# Nanobody mutations against a Parvarchaeum MIP18 family-like protein

The starting design is a 113-residue nanobody, modelled with its CDR1 loop lying along a strand of the target, a MIP18 family-like domain-containing protein from Parvarchaeum.

Target sequence: MEIKVKEEDVIKGLKQCYDPEIPANIYDLGLVYKIEINGTEVNIVMTLTSPFCPVTDYLVEDIRGKVMDFSGATKVNIDITFDPPWTKDNMTDEARAELGI

Starting design: QVQLQESGGGLVQAGGSLRLSCAASGNGVILPGMGWYRQAPGKEREFVAAIFLSGSANYADSVKGRFTISRDNAKNTVYLQMNSLKPEDTAVYYCASLGGEYWGQGTQVTVSS

Predicted starting complex, target first:
């Protein structure tokens, strides 16, 4: 029996992960640039709200755990980029409304 | 793998408009963020605009108010509506996934005085 990783379950996992400084989940913040699913392996390209985030390793581990838990993925690789850098314009309307901005 | 194909470039007079299209194809890849970059001769490639699956958009200061990025998620196609074009907008325009992993081959936009 083969577990099939679904994009919707990966996204559910990402929505459980929060930025350490902005109280909104990383998907609605517009931090996620690419999701690639290869069988049970998931590759994610994403950015951070700041290049000077001191807890980047903690966030990456939280993302890996949540994506594995929600999607059944057996491996999650995360690549951090700042091209383009994040701005508040990346946020969904839901995230803006939640933050009062 | 993802393949990006641009279209819609051409020659236009200053003050005119063009609409670029970028069709994305491939399996197993979701591109929450896609965008447009441009490169003029002898200059470095620069960011123009990005759009997310949510419809949220981000623009370089040099194009705000003149360019509008949009996407049709059912067609996996991203558009760049370029209005009030200036000679300094002359460049090869590239469609790309954010993060720079996938790039189209580019389409030439030339704005004459």
């Amino acid at each position: 029996m083969e577990i099939k990783v679904k994009e919707e379950d990966v996204i559910k996992g990402l929505k459980q992960c929060y930025d350490p400084e902005i109280p909104a989940n990383i998907y609605d913040l517009g931090l996620v640039y690419k999701i690639e699913i290869n069988g049970t392996e998931v590759n994610i390209v994403m950015t951070l709200t700041s290049p000077f985030c001191p807890v980047t390793d903690y966030l990456v581990e939280d993302i890996r755990g949540k994506v594995m838990d929600f999607s059944g993925a057996t491996k999650v690789n995360i690549d951090i980029t700042f091209d383009p850098p994040w701005t508040k314009d990346n946020m969904t309307d839901e995230a803006r409304a939640e933050l009062g901005i | 793998q993802v393949q990006l194909q641009e279209s819609g470039g051409g020659l236009v007079q200053a003050g005119g408009s063009l609409r670029l299209s970028c069709a994305a194809s491939g399996n197993g890849v979701i591109l929450p963020g896609m965008g447009w970059y441009r490169q003029a001769p002898g200059k470095e490639r620069e960011f123009v605009a990005a759009i997310f699956l949510s419809g949220s958009a981000n623009y370089a200061d040099s194009v705000k108010g003149r360019f509008t990025i949009s996407r049709d998620n059912a067609k996996n196609t991203v558009y760049l509506q370029m209005n009030s074009l200036k000679p300094e907008d002359t460049a090869v325009y590239y469609c790309a996934s954010l993060g720079g992993e996938y790039w189209g081959q580019g389409t030439q936009v030339t704005v004459s005085s």

Numbering runs sequentially along each chain, without an antibody scheme. In CDR1, Gly28, Ile30 and Gly33 form backbone hydrogen bonds with target Ile37, Ile35 and Tyr33, respectively. CDR2 meets the target loop around Asn90. In CDR3, Gly99 bonds to the backbone of target Asp83, and Glu101 forms a salt bridge with target Lys34.

Structures and outcomes alike are computational: a prediction, not an assay, decides each verdict. Each step mutates the running best binder and is compared with it.

## Step 1: positions 29, 32, 57 and 98

Mutating valine 29 to threonine, proline 32 to leucine, alanine 57 to threonine and leucine 98 to glycine is predicted to be damaging. Originally, Val29 and Pro32 cover the target stretch from Val32 to Glu36, Ala57 grazes target Asp89, and Leu98 rests on target Tyr33 and Pro84. The variant cannot be placed reliably. Removing the Leu98 side chain may cost hydrophobic packing, but no mutation can be singled out.

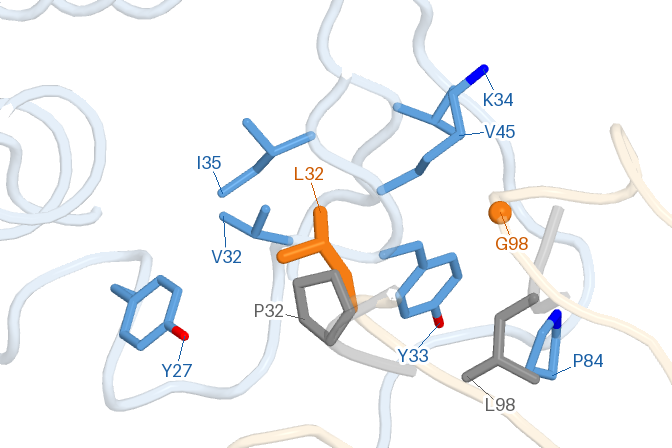
Proline 32 to leucine and leucine 98 to glycine, overlaid on the earlier pose near target Tyr33 and Pro84, with old side chains gray, new ones orange and target residues blue. The close-ups each come from a single predicted structure, whose polar contacts are dashed; a bond that most other predictions lack is treated as absent in the text.

## Step 2: position 102

Tyrosine 102 to lysine is also predicted to be damaging. This CDR3 tyrosine only brushes target Lys34 and Glu36, and the variant has no dependable pose. A positive charge near target Lys34 could be unfavorable, but such faint contacts do not explain the result.

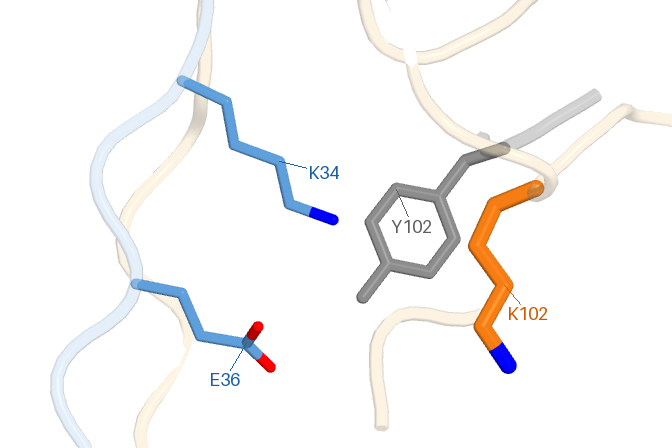
Tyrosine 102 to lysine, beside target Lys34 and Glu36.

## Step 3: position 99

For glycine 99 to methionine, the predicted effect is damaging. Gly99 makes a backbone hydrogen bond with target Asp83, whereas the variant's placement is uncertain. Glycine permits close approach and unusual backbone angles, and this part of CDR3 may need either.

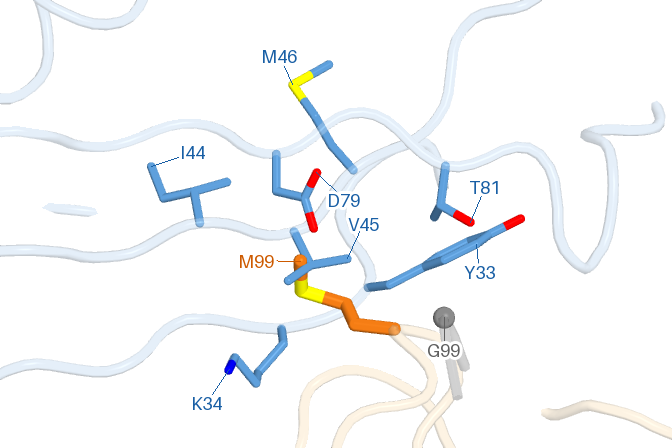
Glycine 99 to methionine, overlaid on the earlier pose near target Tyr33, Lys34, Val45 and Thr81.

## Step 4: position 28

Changing glycine 28 to proline is predicted to be damaging, so the starting design remains the running best. Gly28 pairs with the backbone of target Ile37; with proline, no trustworthy arrangement emerges. Proline restricts the backbone and lacks an amide hydrogen, which may prevent CDR1 from following the target strand.

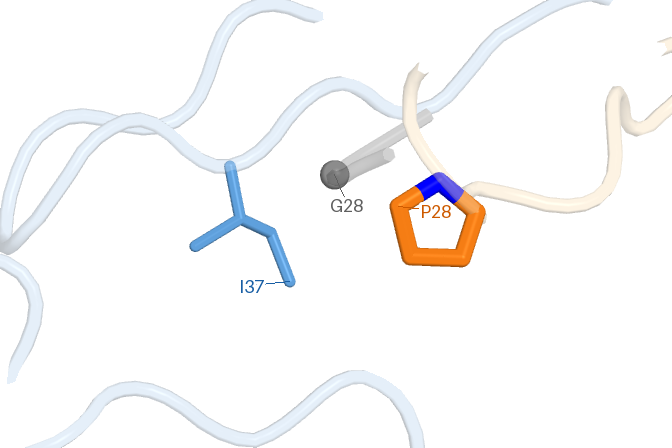
Glycine 28 to proline, overlaid on the earlier pose beside target Ile37.

## Step 5: position 56

Serine 56 to alanine is predicted to be strongly advantageous and becomes part of the running best. The CDR2 serine hydrogen-bonds to the backbone of target Met91, while alanine instead nestles against target Asn90, Met91 and Thr92. A methyl group may fit this loop more snugly and avoid the cost of stripping water from a hydroxyl, which a hydrogen bond does not always repay.

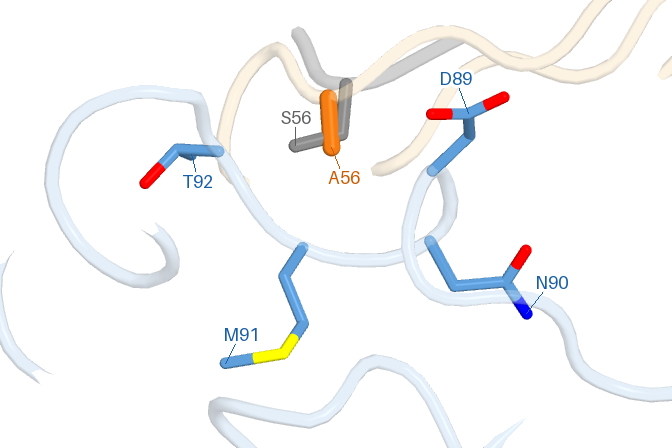
Serine 56 to alanine, with target Asp89, Asn90, Met91 and Thr92.

## Step 6: position 32

Proline 32 to isoleucine is advantageous in the prediction and is carried forward. Both residues contact target Tyr27, Val32, Tyr33 and Ile35. Isoleucine gives up contact with target Lys34 but adds a backbone hydrogen bond with target Tyr33. The gain plausibly comes from combining a free backbone amide with a side chain of suitable shape.

Elsewhere, binder Tyr37 gains a hydrogen bond to target Asp83 and binder Ser54 reaches target Thr92, while binder Ala56 loses its packing against target Met91 and Thr92.

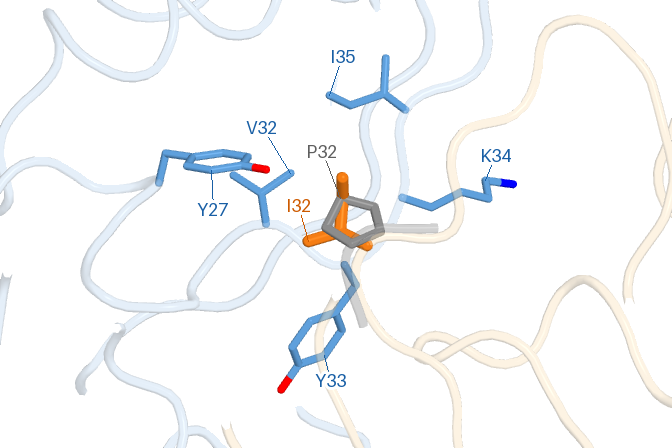
Proline 32 to isoleucine, among target Tyr27, Val32, Tyr33, Lys34 and Ile35.

## Step 7: positions 29, 32, 56 and 99

Together, valine 29 to alanine, isoleucine 32 to methionine, alanine 56 to glycine and glycine 99 to glutamate are predicted to be severely damaging. The pose shifts: Ala29 takes over the backbone bond to target Ile37 from binder Gly28, and binder Ile30 loses its bond to target Ile35. Met32 leaves the hydrophobic patch for target Lys34, and Gly56 hardly reaches the target loop. Glu99 trades the backbone bond with target Asp83 for a salt bridge with target Lys34, which apparently cannot offset the wider disruption.

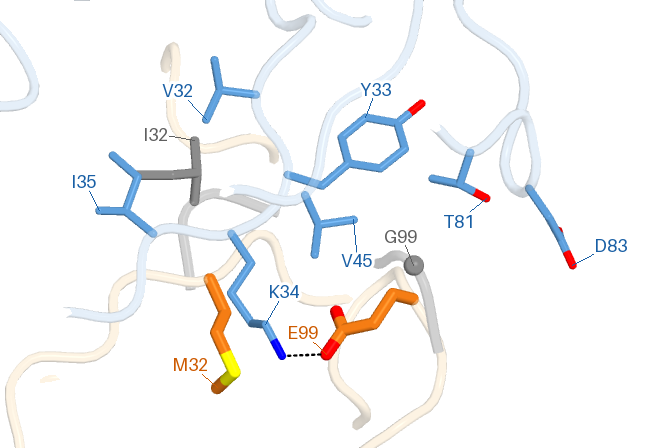
Isoleucine 32 to methionine and glycine 99 to glutamate, with target Tyr33, Lys34, Ile35 and Asp83.

## Step 8: position 99

Glycine 99 to serine is predicted to be highly damaging. The running best has the backbone bond to target Asp83, but the variant settles into no reliable pose. Since small serine and bulky methionine both do harm, the position probably depends on having no side chain.

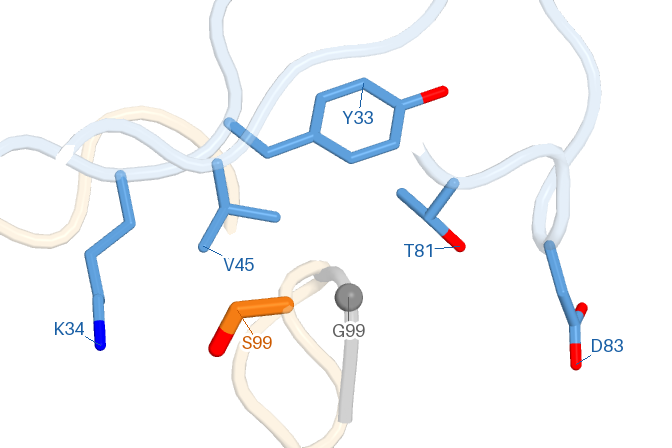
Glycine 99 to serine, near target Tyr33, Thr81 and Asp83.

## Step 9: positions 29, 30, 31 and 52

The combination of valine 29 to isoleucine, isoleucine 30 to valine, leucine 31 to valine and phenylalanine 52 to tyrosine is predicted to be severely damaging. The backbone bonds to target Ile37 and Ile35 pass from binder positions 28 and 30 to 29 and 31. Binder Ile32 loses target Tyr27 and Val32, while Tyr52 keeps target Tyr33 and Asn90 but loses Gly30. Individually conservative mutations thus seem able, jointly, to slide CDR1 out of register.

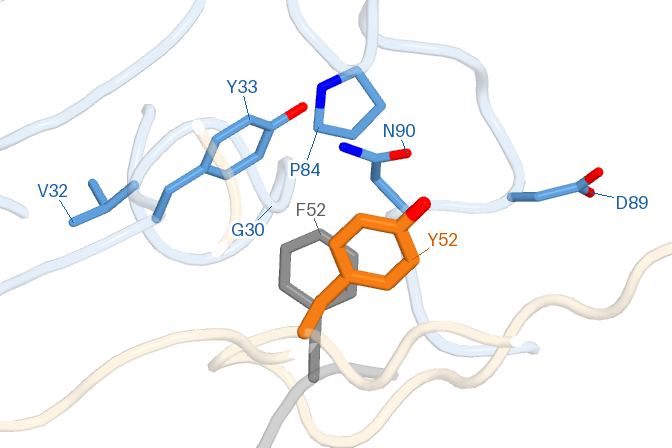
Phenylalanine 52 to tyrosine, with target Gly30, Tyr33 and Asn90.

## Step 10: position 52

Phenylalanine 52 to leucine is predicted to be tolerated, with essentially no change, and the running best keeps phenylalanine. Leucine likewise touches target Gly30, Tyr33 and Asn90, although binder Ile32 loses target Tyr27 and binder Ser54 loses target Thr92. Hydrophobic bulk appears sufficient here without an aromatic ring.

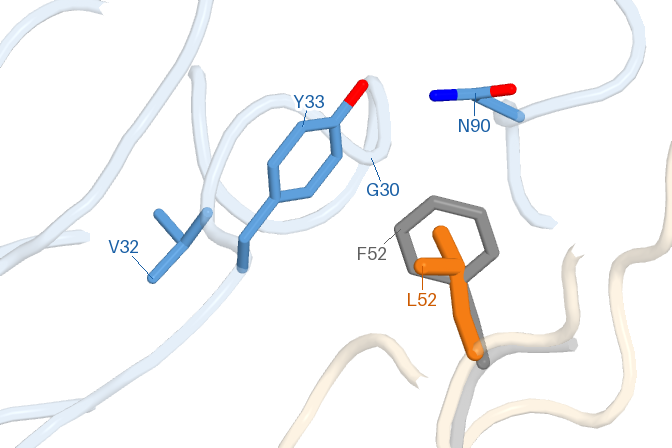
Phenylalanine 52 to leucine, with target Gly30, Val32, Tyr33 and Asn90.

## Step 11: position 53

The prediction for leucine 53 to lysine is neutral: it is tolerated but not adopted at this step. Leucine only skims target Tyr27, whereas lysine forms a salt bridge with Glu7 on a target helix. Meanwhile, binder Tyr37 loses its hydrogen bond to target Asp83. These changes may cancel, or the salt bridge may simply be worth little in competition with water.

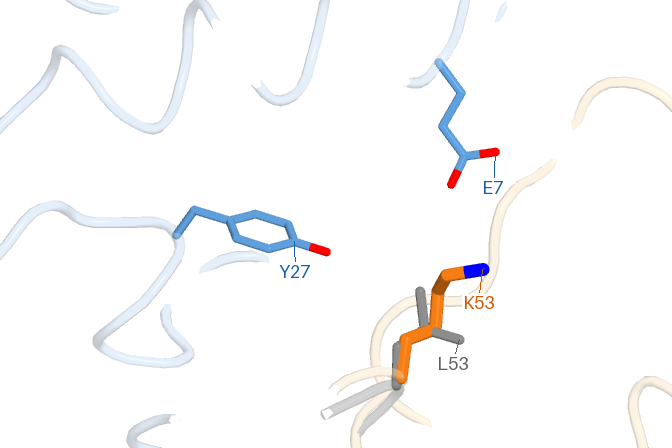
Leucine 53 to lysine, near target Glu7 and Tyr27.

## Step 12: position 29

Mutating valine 29 to asparagine is predicted to be damaging. Valine lies against target Lys34 and Glu36; asparagine keeps the latter contact and hydrogen-bonds to the lysine instead. That bond may not compensate for lost nonpolar packing or for asparagine's weaker preference for an extended backbone.

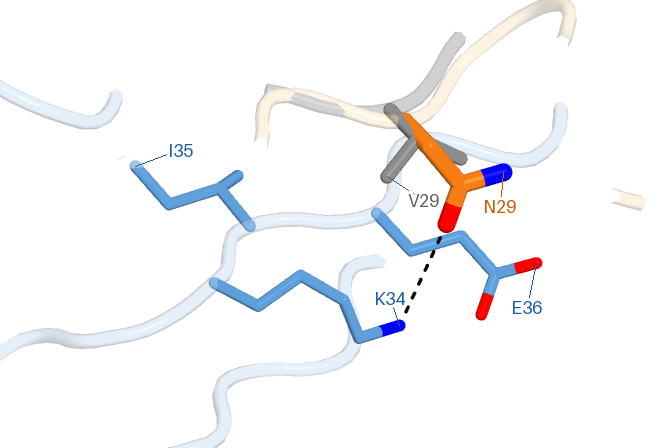
Valine 29 to asparagine, beside target Lys34, Ile35 and Glu36.

## Step 13: position 31

Leucine 31 to isoleucine comes out as damaging in the prediction. Leucine leans on target Lys34, but isoleucine makes only glancing contact with it and with target Tyr33. Neighboring binder Ile32 also loses target Tyr27. Moving the branch closer to the backbone probably leaves less bulk where the lysine lies.

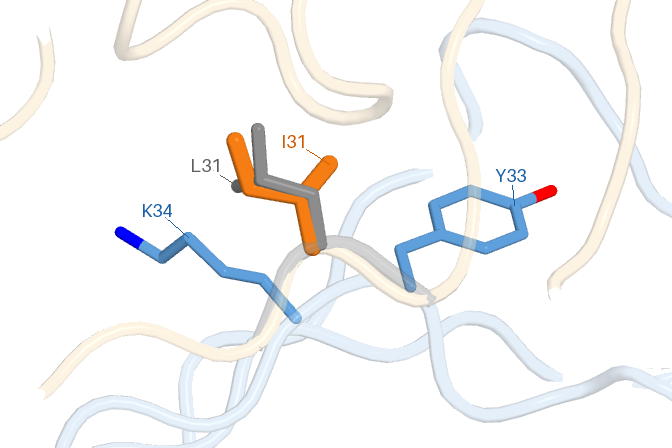
Leucine 31 to isoleucine, beside target Tyr33 and Lys34.

## Step 14: position 53

Leucine 53 to aspartate is predicted to be damaging. A faint contact with target Tyr27 becomes a hydrogen bond, but the negative charge sits at a position within reach of target Glu7. Repulsion is a reasonable inference, since neutral leucine and positive lysine both fare better.

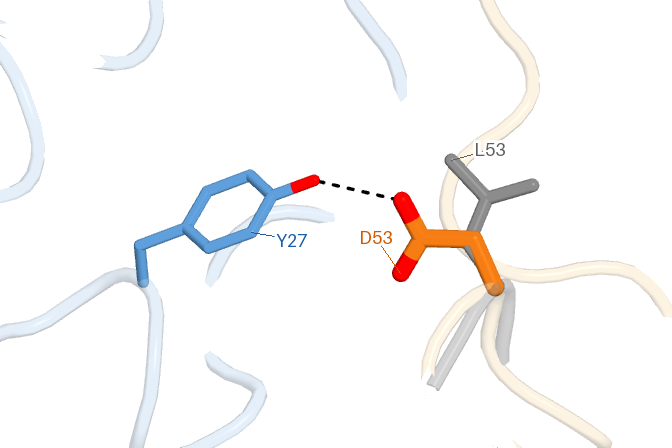
Leucine 53 to aspartate, next to target Tyr27.

## Step 15: positions 29, 53, 57 and 100

Valine 29 to histidine, leucine 53 to lysine, alanine 57 to lysine and glycine 100 to leucine are together predicted to be advantageous, and all enter the running best. His29 replaces packing on target Lys34 with a hydrogen bond and still touches target Glu36. Lys53 pairs with target Glu7, while Lys57, like alanine, scarcely meets target Asp89. Leu100 rests against target Asp83, where glycine had no lasting contact.

Binder Ala56 regains target Met91 and Thr92, while binder Tyr37, Phe47 and Ser54 lose target Asp83, Pro84 and Thr92, respectively. No single mutation can take the credit: Lys53 alone is neutral, and the contacts of His29 resemble those of the damaging asparagine.

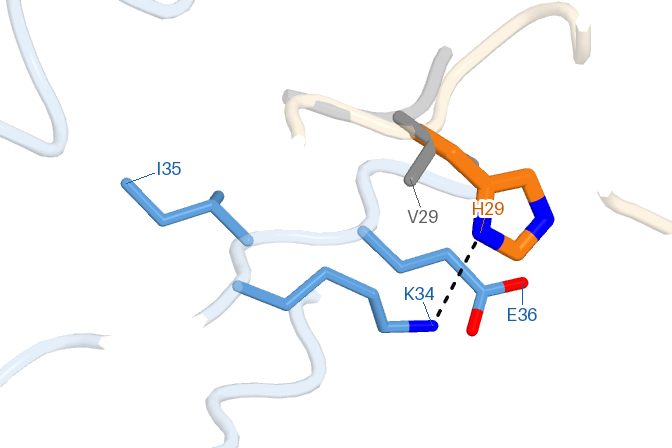
Valine 29 to histidine, beside target Lys34, Ile35 and Glu36.

## Step 16: position 32

Isoleucine 32 to leucine is predicted to be strongly damaging and is not kept. Leucine retains the backbone bond to target Tyr33 and most of the packing, exchanging target Lys34 for Tyr27. Binder Ala56 loses target Met91 and Thr92, while binder Phe47 gains contact with target Pro84 and binder Asn58 bonds to target Asn90. Isoleucine's branching may better suit strand pairing, but the contacts do not explain so large a drop.

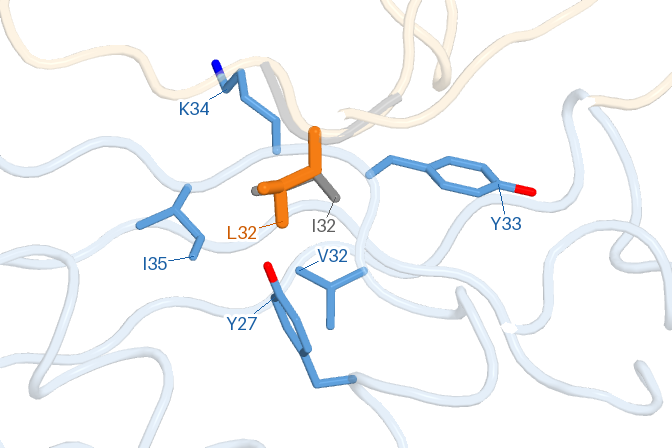
Isoleucine 32 to leucine, among target Tyr27, Val32, Tyr33, Lys34 and Ile35.

## The resulting design

The overall best comes from step 15 and carries His29, Ile32, Lys53, Ala56, Lys57 and Leu100. It is predicted to be far better than the start, and its interface is modelled with confidence.

Final design: QVQLQESGGGLVQAGGSLRLSCAASGNGHILIGMGWYRQAPGKEREFVAAIFKSGAKNYADSVKGRFTISRDNAKNTVYLQMNSLKPEDTAVYYCASLGLEYWGQGTQVTVSS

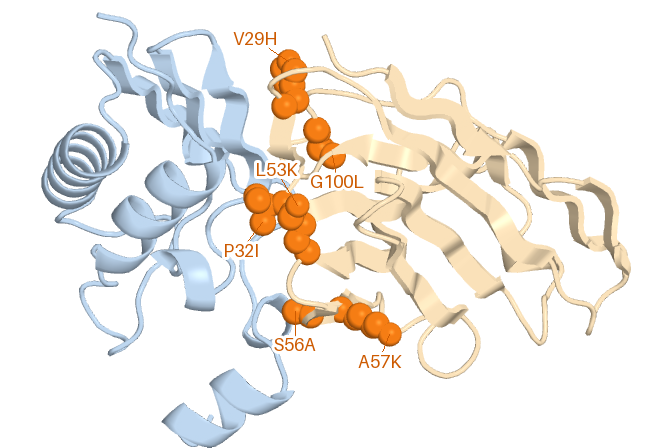
The whole final complex, with the target pale blue, the binder pale orange and side chains that differ from the start as orange spheres.

## What this target wants from a binder

The predictions favor a CDR1 held in register along target Tyr33 to Ile37, through backbone bonds from binder Gly28, Ile30, Ile32 and Gly33. Side-chain shape matters along this stretch: leucine is preferred at binder position 31 and isoleucine at 32.

In CDR2, they favor a hydrophobic phenylalanine or leucine at 52, leucine or lysine at 53, and a small alanine at 56 against target Asn90 to Thr92. In CDR3, they favor keeping Gly99 against the backbone of target Asp83. Nearby, the best design has Leu98 on target Tyr33 and Pro84, and Glu101 paired with target Lys34. Binder His29, Lys57 and Leu100 are supported only as a group with Lys53.

In the binder, the predictions argue against any side chain at 99, proline at 28, asparagine at 29, aspartate at 53 and lysine at 102. They also disfavor combinations that slide CDR1 along the target strand, even when new hydrogen bonds or salt bridges appear.